# Designing a nanobody against Campylobacter Clp protease

The target is the ATP-dependent Clp protease proteolytic subunit from Campylobacter.

Target sequence: MANEISFHPNDIQTTLLADRNIFLYGEINQDICLATQKTLLYFDGIDDKSDINIYISGPGGSINDGLGLIDIMRTIKSRINVICVGQAASMSALIFLNGDRRYMMPNSQLMLHQPLGGASGQASNIELISKQILKLKARINNMISQNSALDLKRVESITDRDCYIDAQTALEYGLADDIIKPTKNRKTKNQIKRIANV

Starting nanobody, numbered sequentially rather than by an antibody scheme: QVQLVESGGGLVQAGGSLRLSCAASGFTGSSYYMAWYRQAPGKQRELVAAIYSLGDTEYADFVKGRFTISRGNAKNTVYLQMNSLSVEDTAVYYCATAIRGRGGLFERYWGQGTQVTVSS

Co-folded model of the target and the binder:
């Protein structure tokens, strides 16, 4: 059960995948969401009792692609641990919030904001686009409230501008479930043994 | 079963004070959120004050520094100290909590309420 790691790039990726680790880093788009969805369905299909770990770091991106990934995350039977590394912003933060267990690295943060958008042209077109943006804003704020201790009015207030939330504050507001403790607070002997036994 | 029990309501003269208490039970650990809401007849229920898991607090604008929410020494107990009361503070006051459920969504629970009546 102790893994011995040698310097082979393919062995690292193979070992991480064997432990059901997914790295959702960078802009949320169709390609990364599709790859993640396929991997989640595959892991759930071969073993629906073991946890899946999603490490997430990124600026957000496509709302529809991100919401589609969230729907798949809620559909599978496997428990999903989402780990925020560095910063999870916008859609990346929303994906994090929808994990079954939501962990933050000690120096990580969430960034929440309302949807960005604009409209130009004829008055009827501006009105249509503005209504769509406001419906999306309400849907996102409702999702944040449902996945946190913050009531909807509090969410509306903090997301009116960019809101940066460190790990401790996220824990207080129920936006995260735990903060990962550094392993270097453990005995060095045990850590060295795990690395050497690859 | 989650249960919230309020106490401390009653009749008070304008300018007076009351202290409301709420004890929450039926769940493990401490709640992330405890709050007081109020509802006057014919009006919608509105937030009065909230306290989060690490002690951050939030107050409605109408409180104007008159009320203080705090956690008690007993697990999952919250108080609302209400000073400088006015007739407009007359309402049923409800204790509320938010607990993360098995589905990952936060579930919100309410007490039965305690009547506060402020006479002029």
């Amino acid at each position: 059960m102790a893994n011995e790691i040698s310097f082979h790039p393919n062995d690292i990726q193979t070992t991480l995948l064997a432990d059901r680790n997914i790295f959702l880093y960078g802009e949320i788009n169709q390609d990364i969401c599709l790859a993640t969805q396929k991997t989640l369905l595959y892991f759930d299909g071969i073993d629906d009792k073991s946890d899946i770990n999603i490490y997430i770091s990124g600026p957000g991106g496509s709302i529809n692609d991100g919401l589609g990934l969230i729907d798949i995350m809620r559909t599978i039977k496997s428990r999903i641990n989402v780990i925020c590394v560095g910063q999870a912003a916008s859609m990346s933060a929303l994906i994090f919030l929808n994990g079954d267990r939501r962990y933050m690295m000690p120096n990580s943060q969430l960034m929440l904001h309302q949807p960005l958008g604009g409209a130009s042209g004829q008055a009827s077109n501006i009105e249509l686009i503005s209504k769509q943006i406001l419906k999306l804003k309400a849907r996102i704020n409702n999702m944040i409230s449902q996945n946190s201790a913050l009531d909807l009015k509090r969410v509306e207030s903090i997301t009116d501008r960019d809101c940066y939330i460190d790990a401790q504050t996220a824990l207080e507001y129920g936006l995260a479930d735990d903060i990962i403790k550094p392993t270097k607070n453990r005995k060095t002997k045990n850590q060295i043994k795990r690395i050497a036994n690859v | 079963q989650v249960q919230l029990v309020e106490s401390g309501g009653g009749l008070v003269q304008a300018g007076g004070s009351l202290r409301l208490s709420c004890a929450a039970s039926g769940f493990t650990g401490s709640s992330y959120y405890m709050a007081w809401y109020r509802q006057a007849p014919g009006k919608q229920r509105e937030l009065v004050a909230a306290i989060y898991s690490l002690g951050d607090t939030e107050y409605a604008d109408f409180v104007k520094g008159r009320f203080t929410i705090s956690r008690g020494n007993a697990k999952n107990t919250v108080y609302l100290q209400m000073n400088s009361l006015s007739v407009e503070d007359t309402a049923v006051y409800y204790c509320a909590t938010a607990i993360r459920g098995r589905g990952g969504l936060f579930e919100r629970y309410w007490g039965q309420g305690t009547q506060v009546t402020v006479s002029s």

All structures and binding outcomes here are computed predictions, not laboratory measurements.

## Round 1: Y52W/G55N

Q: In the nanobody's CDR2 loop, Y52 rests against target L150, E172 and Y173, while the G55 backbone hydrogen-bonds to target E172. What does Y52W/G55N do?

A: It is predicted to bind far worse than the starting design, which remains the current lead. No reliable binding arrangement emerges, so contacts cannot explain the loss. Either larger side chain may crowd the loop.

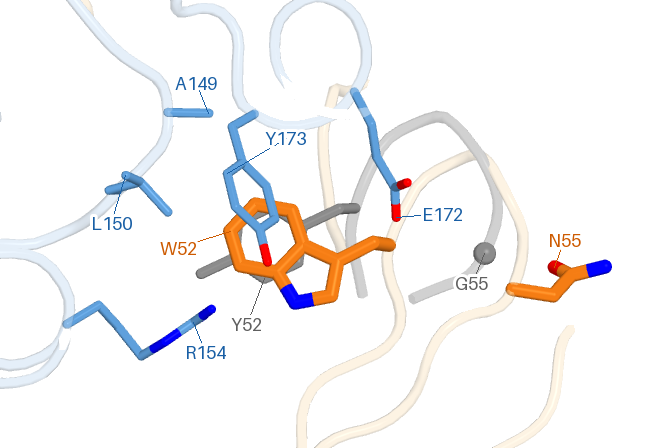
Y52W/G55N near target L150, E172 and Y173, with old side chains gray, new ones orange and target residues blue. Dashes in these pictures mark polar contacts in a single prediction; the text counts only contacts that most of the models share.

## Round 2: Y32V/R108Y

Q: Y32 in CDR1 touches target G174, and R108 in CDR3 hydrogen-bonds to the target backbone at S145, S148 and L150. How does Y32V/R108Y fare?

A: The pair comes out far behind in the prediction. V32 contacts target A149, which Y108 only grazes. Tyrosine cannot reproduce arginine's spread of hydrogen bonds, a plausible cause, though the smaller residue at 32 may also contribute.

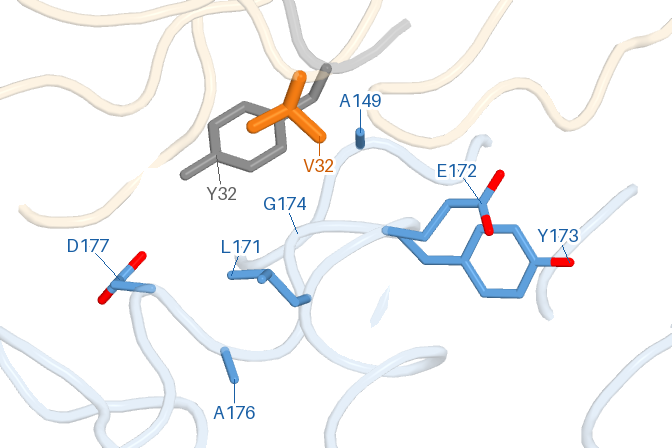
Y32V beside target A149 and G174.

## Round 3: L54K/D56E

Q: In CDR2, L54 lies against target Q168 and E172, and D56 hydrogen-bonds to target Y173. Both bond to E172 through their backbones. What follows from L54K/D56E?

A: The variant underperforms in silico. E56 keeps its hydrogen bonds and adds a salt bridge to target R154, but K54 loses the Q168 contact. The new charge pair may not repay the loss of leucine's packing and the cost of ordering two flexible side chains.

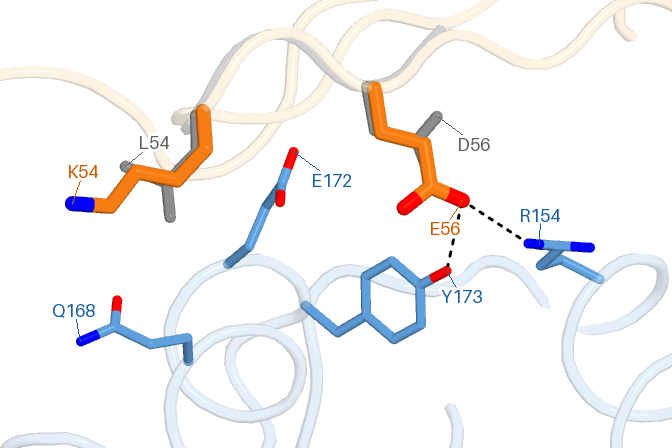
L54K/D56E with target R154, Q168, E172 and Y173.

## Round 4: S53L

Q: S53 in CDR2 hydrogen-bonds to the backbone of target E172. How does the larger, nonpolar side chain of S53L compare?

A: It is predicted to bind more tightly, and S53L is carried forward. L53 nestles against target L171 and E172 while bonding to E172 through its backbone. Elsewhere, binder Y52 gains a hydrogen bond to target R154, and framework Y37 loses one to target D151. Burying more nonpolar surface probably explains the gain.

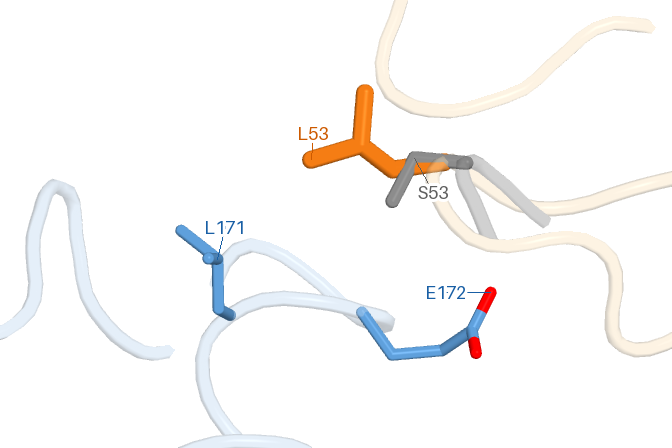
S53L beside target L171 and E172.

## Round 5: F106N/R108G

Q: In CDR3, F106 shares a backbone hydrogen bond with target Q146 and covers target N147, S148, A149 and G174. Binder R108 bonds to the target backbone nearby. What happens with F106N/R108G?

A: Predicted binding is far weaker, and the nanobody cannot be placed with confidence. Removing an aromatic ring and arginine's hydrogen-bond donors likely undoes CDR3's hold, though the two effects cannot be separated.

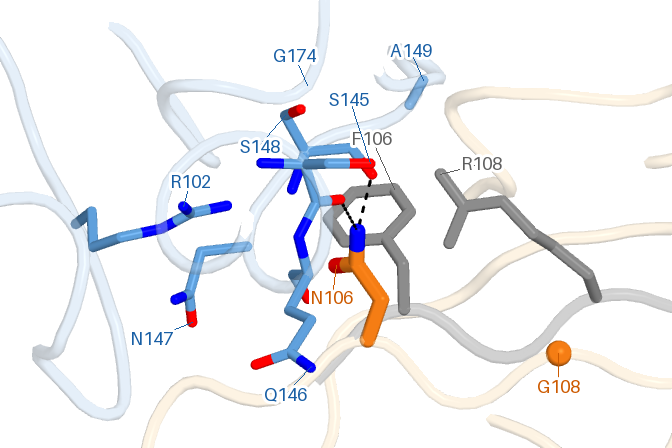
F106N/R108G with target S145 through A149 and G174.

## Round 6: Y52F/R108P

Q: Binder Y52 now touches target A149, L150, E172 and Y173 and hydrogen-bonds to R154. Binder R108 still engages the backbone of target S145, S148 and L150. Where does Y52F/R108P land?

A: Far behind the current lead in the prediction, with no dependable structure to inspect. Phenylalanine lacks tyrosine's hydroxyl, while proline donates no hydrogen bonds and constrains the backbone. Either mutation could be responsible.

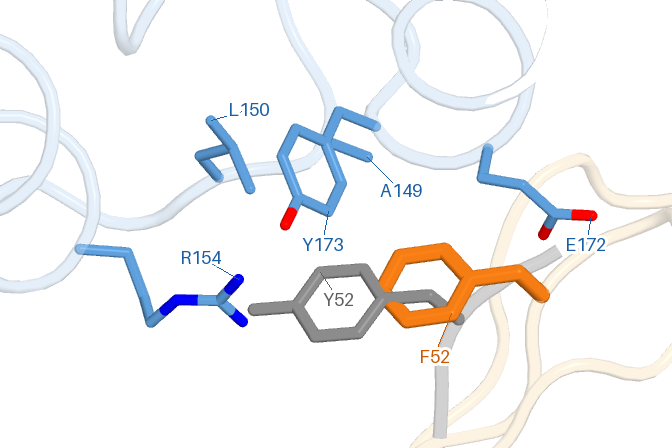
Y52F among target A149, L150, R154, E172 and Y173.

## Round 7: L53Y

Q: Binder L53 leans on target L171 and E172, with backbone hydrogen bonds to the latter. What does the aromatic ring of L53Y do here?

A: Predicted binding is about the same, so leucine stays. Y53 makes the same contacts, suggesting that either bulky side chain can cover this patch of helix.

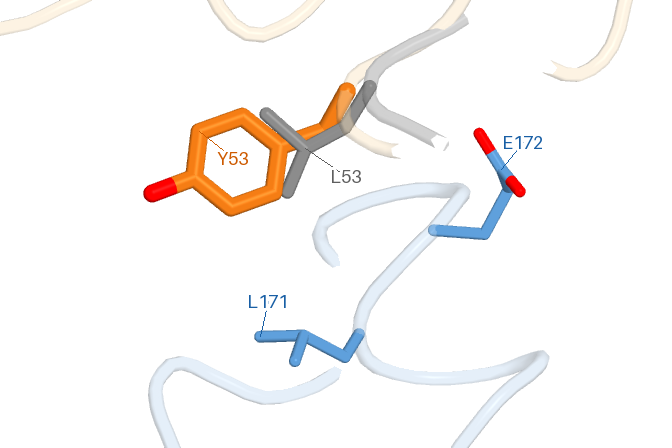
L53Y beside target L171 and E172.

## Round 8: D56I

Q: Binder D56 touches target E172, bonds to it through the backbone and hydrogen-bonds to target Y173. What comes of removing its charge with D56I?

A: The mutation is expected to reduce affinity. I56 still touches E172 but makes neither hydrogen bond. Binder Y52 loses its bond to target R154, while binder Y37 regains its bond to target D151. Isoleucine, branched close to the backbone, may disturb the loop without offering enough packing in return.

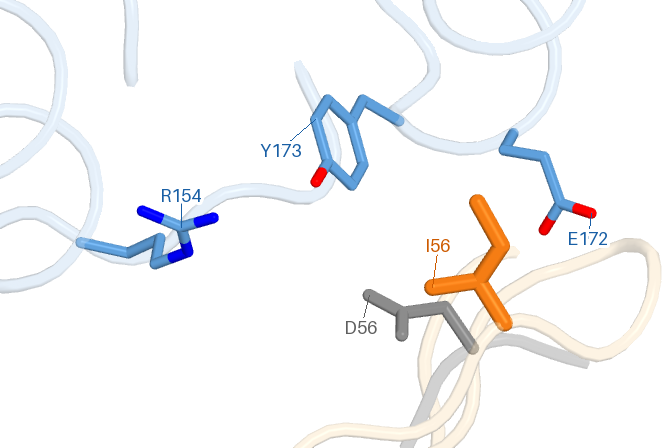
D56I with target R154, E172 and Y173.

## Round 9: G55D

Q: G55 in CDR2 hydrogen-bonds to target E172 through its backbone. How does adding a side chain with G55D play out?

A: The design is predicted to bind worse. D55 only brushes E172, and again binder Y52 loses target R154 as binder Y37 regains target D151. Repulsion between the acids is a likely cause, and the turn may also need glycine's flexibility.

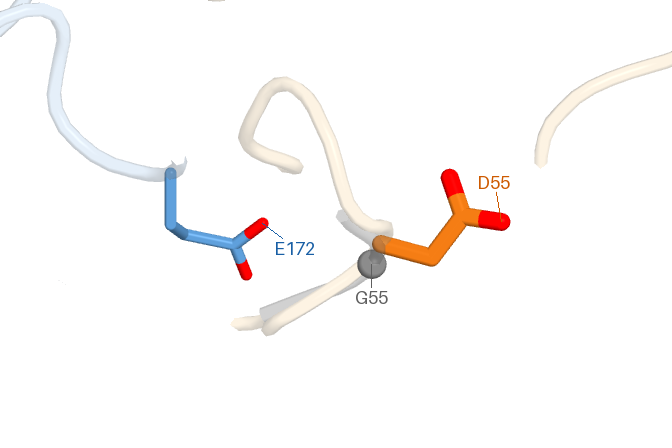
G55D beside target E172.

## Round 10: S31I/Y32W

Q: In CDR1, S31 has no lasting contact with the target, and Y32 touches target G174. What is the effect of S31I/Y32W?

A: The pair outperforms the current lead in silico, and both mutations are kept. W32 spans target A149, G174 and D177 and hydrogen-bonds to the backbone of target L171. I31 makes no steady contact. The broad indole ring with its NH donor is the likelier source of the gain, but neither mutation is tested alone.

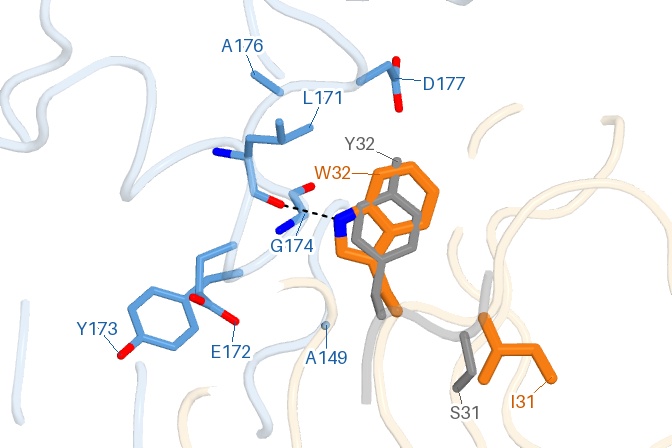
S31I/Y32W with target A149, L171, G174 and D177.

## Round 11: Y52W/R100D

Q: Binder Y52 sits among target A149, L150, R154, E172 and Y173. R100 in CDR3 forms a salt bridge with target D177 and bonds to the backbone of target G99 and D100, but lies against the like-charged target R102. How does Y52W/R100D do?

A: It is predicted to bind far more weakly, and no trustworthy complex results. Reversing the charge could turn attraction to D177 into repulsion. Tryptophan at 52, also present in round 1, may be too large as well.

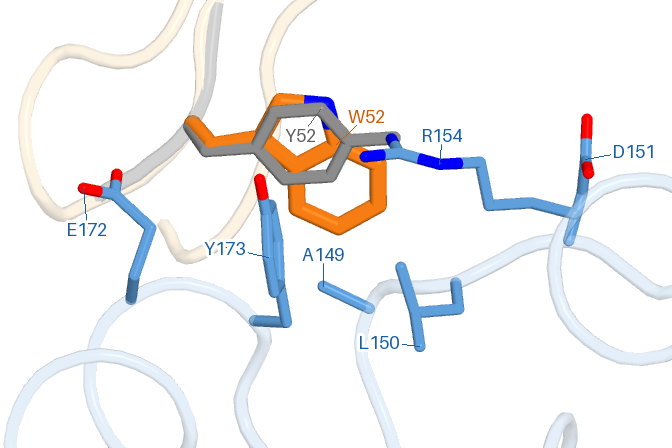
Y52W, with the variant laid onto the earlier design's pose, near target L150, R154, E172 and Y173.

## Round 12: G104R/L105G

Q: In CDR3, G104 just grazes target N147, and L105 rests on target Q146. What does G104R/L105G bring?

A: It is expected to enhance affinity and becomes the current lead. R104 reaches target R74 and D100, forming a salt bridge with the latter, while G105 only skims target Q146 and N147. Binder W32 also picks up target Y173. The longer reach at 104 may widen the interface, perhaps helped by glycine's flexibility next door.

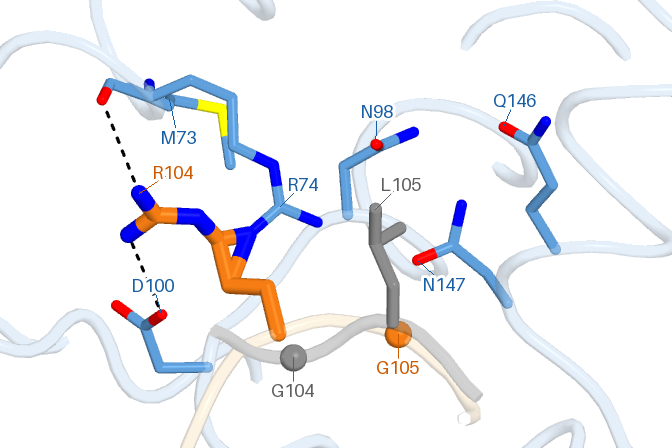
G104R/L105G with target R74, D100, Q146 and N147.

## Round 13: R104Y/F106G

Q: Binder R104 contacts target R74 and D100, while binder F106 covers target N147 through A149 and G174. What results from R104Y/F106G?

A: The variant underperforms by a wide margin in silico. Y104 touches target R74 and N98, and G106 keeps only the backbone bond to target Q146. Binder W32 gains target N147 and S148 but loses L171, Y173 and D177, as if sliding into the space the phenyl ring vacates.

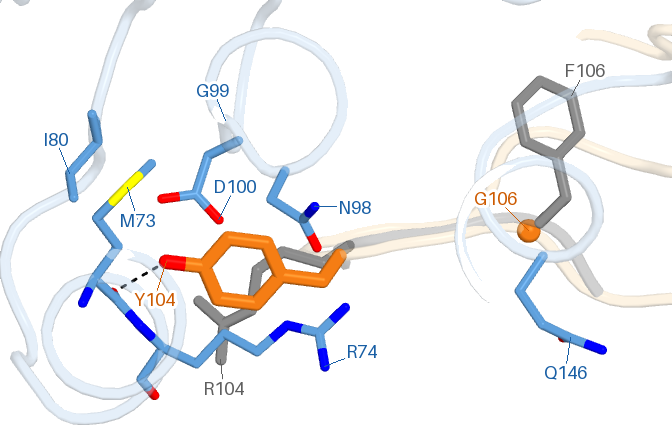
R104Y/F106G with target R74, N98, D100 and Q146.

## Round 14: R104Y

Q: In the current lead, R104 lies along target R74 and pairs with target D100. What does R104Y do alone?

A: It comes out about level in the prediction, so arginine stays. Y104 keeps the R74 contact without the salt bridge, suggesting that packing can serve here without charge. This also points to F106G as the main cause of the loss in round 13.

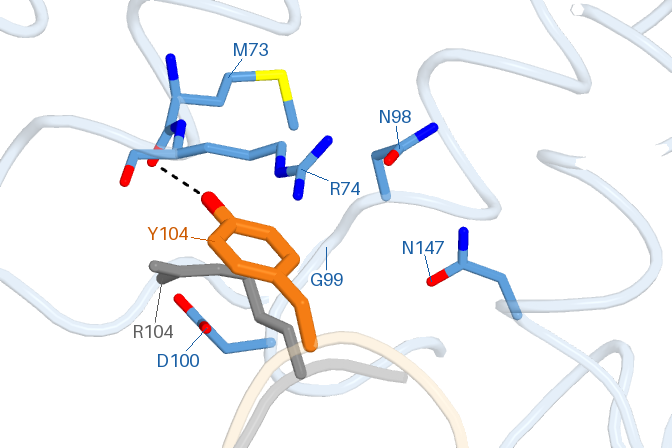
R104Y near target R74, N98 and D100.

## Round 15: W32N/R104N

Q: Binder W32 touches target A149, Y173, G174 and D177 and bonds to the L171 backbone. Binder R104 meets target R74 and D100. How does W32N/R104N compare?

A: Weaker binding is predicted. N32 hardly reaches target A149 and E172, and N104 hardly reaches R74 and D100, although binder Y33 gains contact with A149. Asparagine seems too short at both sites, but each site's share of the loss is unknown.

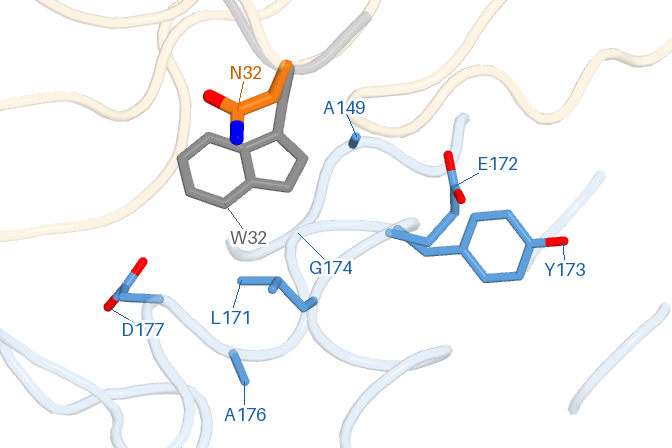
W32N with target A149, L171, E172, Y173, G174 and D177.

## Round 16: D56F

Q: Binder D56 hydrogen-bonds to target Y173 and, through its backbone, to target E172. What happens with D56F?

A: Predicted affinity is essentially unchanged, and aspartate stays. F56 keeps the backbone bond and lies against both residues, and binder A98 gains contact with target A149. Binder W32, Y52 and G55 lose their links to target Y173, R154 and E172, respectively. The ring's packing and the retained backbone bond may offset these losses, which would explain why phenylalanine is tolerated better than isoleucine.

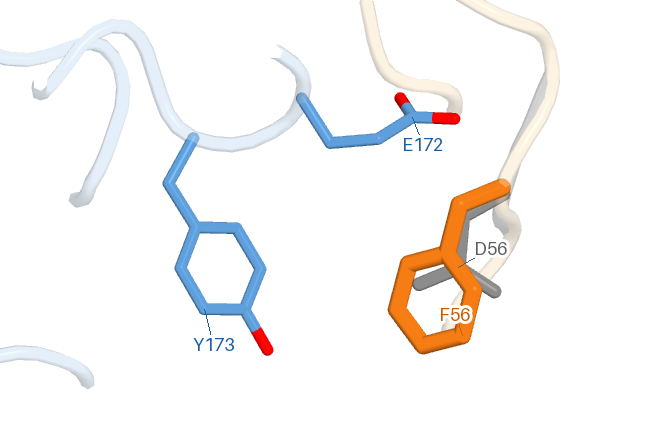
D56F beside target E172 and Y173.

## Round 17: Y33L/Y52L

Q: Y33 in CDR1 only brushes target A149 and D151. Y52 in CDR2 contacts target A149, L150, E172 and Y173 and bonds to R154. What does Y33L/Y52L do?

A: It comes out behind in the prediction. L33 grazes A149, and L52 retains only E172 and Y173. Binder L53 and G55 each lose a backbone bond to E172. Leucine at 52 may support the loop less well than tyrosine, though Y33L could contribute.

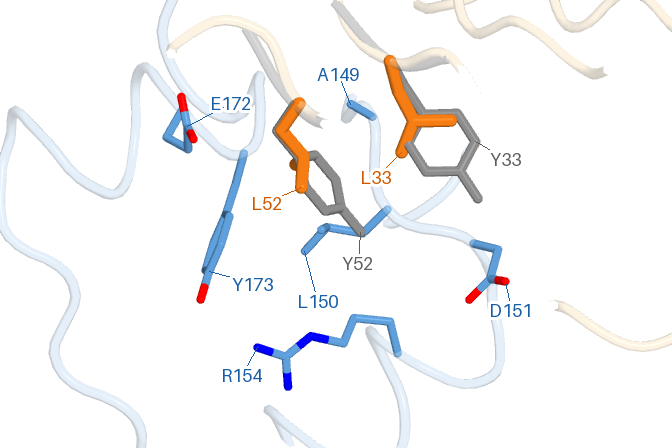
Y33L/Y52L with target A149, L150, D151, R154, E172 and Y173.

## The final design and what the target favors

The best design is the one from round 12, carrying S31I/Y32W/S53L/G104R/L105G. It is predicted to bind far more tightly than the start, and its interface is modelled with confidence.

Final sequence: QVQLVESGGGLVQAGGSLRLSCAASGFTGSIWYMAWYRQAPGKQRELVAAIYLLGDTEYADFVKGRFTISRGNAKNTVYLQMNSLSVEDTAVYYCATAIRGRGRGFERYWGQGTQVTVSS

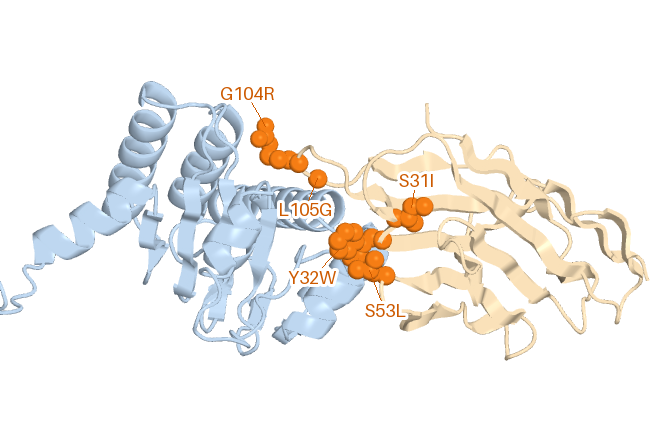
The final complex, with the target pale blue, the binder pale orange and side chains that differ from the start as orange spheres.

The predictions favor aromatic side chains around target A149, Y173 and G174: tryptophan at binder position 32, tyrosine at 52 and phenylalanine at 106. The evidence is most direct for F106, since the other two change only alongside a second mutation.

In CDR2, they favor a backbone that gathers hydrogen bonds around target E172, with leucine or tyrosine at 53, glycine at 55, and aspartate or phenylalanine at 56. Binder L54 adds packing, E58 pairs with target R154, and framework Y37 bonds to target D151, though E58 and Y37 are never varied.

In CDR3, the modelled interface uses arginine at 100 to pair with target D177, and arginine at 108 to hold the backbone of target S145, S148 and L150. Position 104 suits a large residue that reaches target R74, either arginine or tyrosine.

The predictions argue against aspartate at 55, isoleucine at 56 and stripping the ring from 106. Every pair that shrinks residue 32 or replaces binder Y52, R100 or R108 also falls behind. They favor preserving those contacts while adding bulk where a side chain can reach more of the target.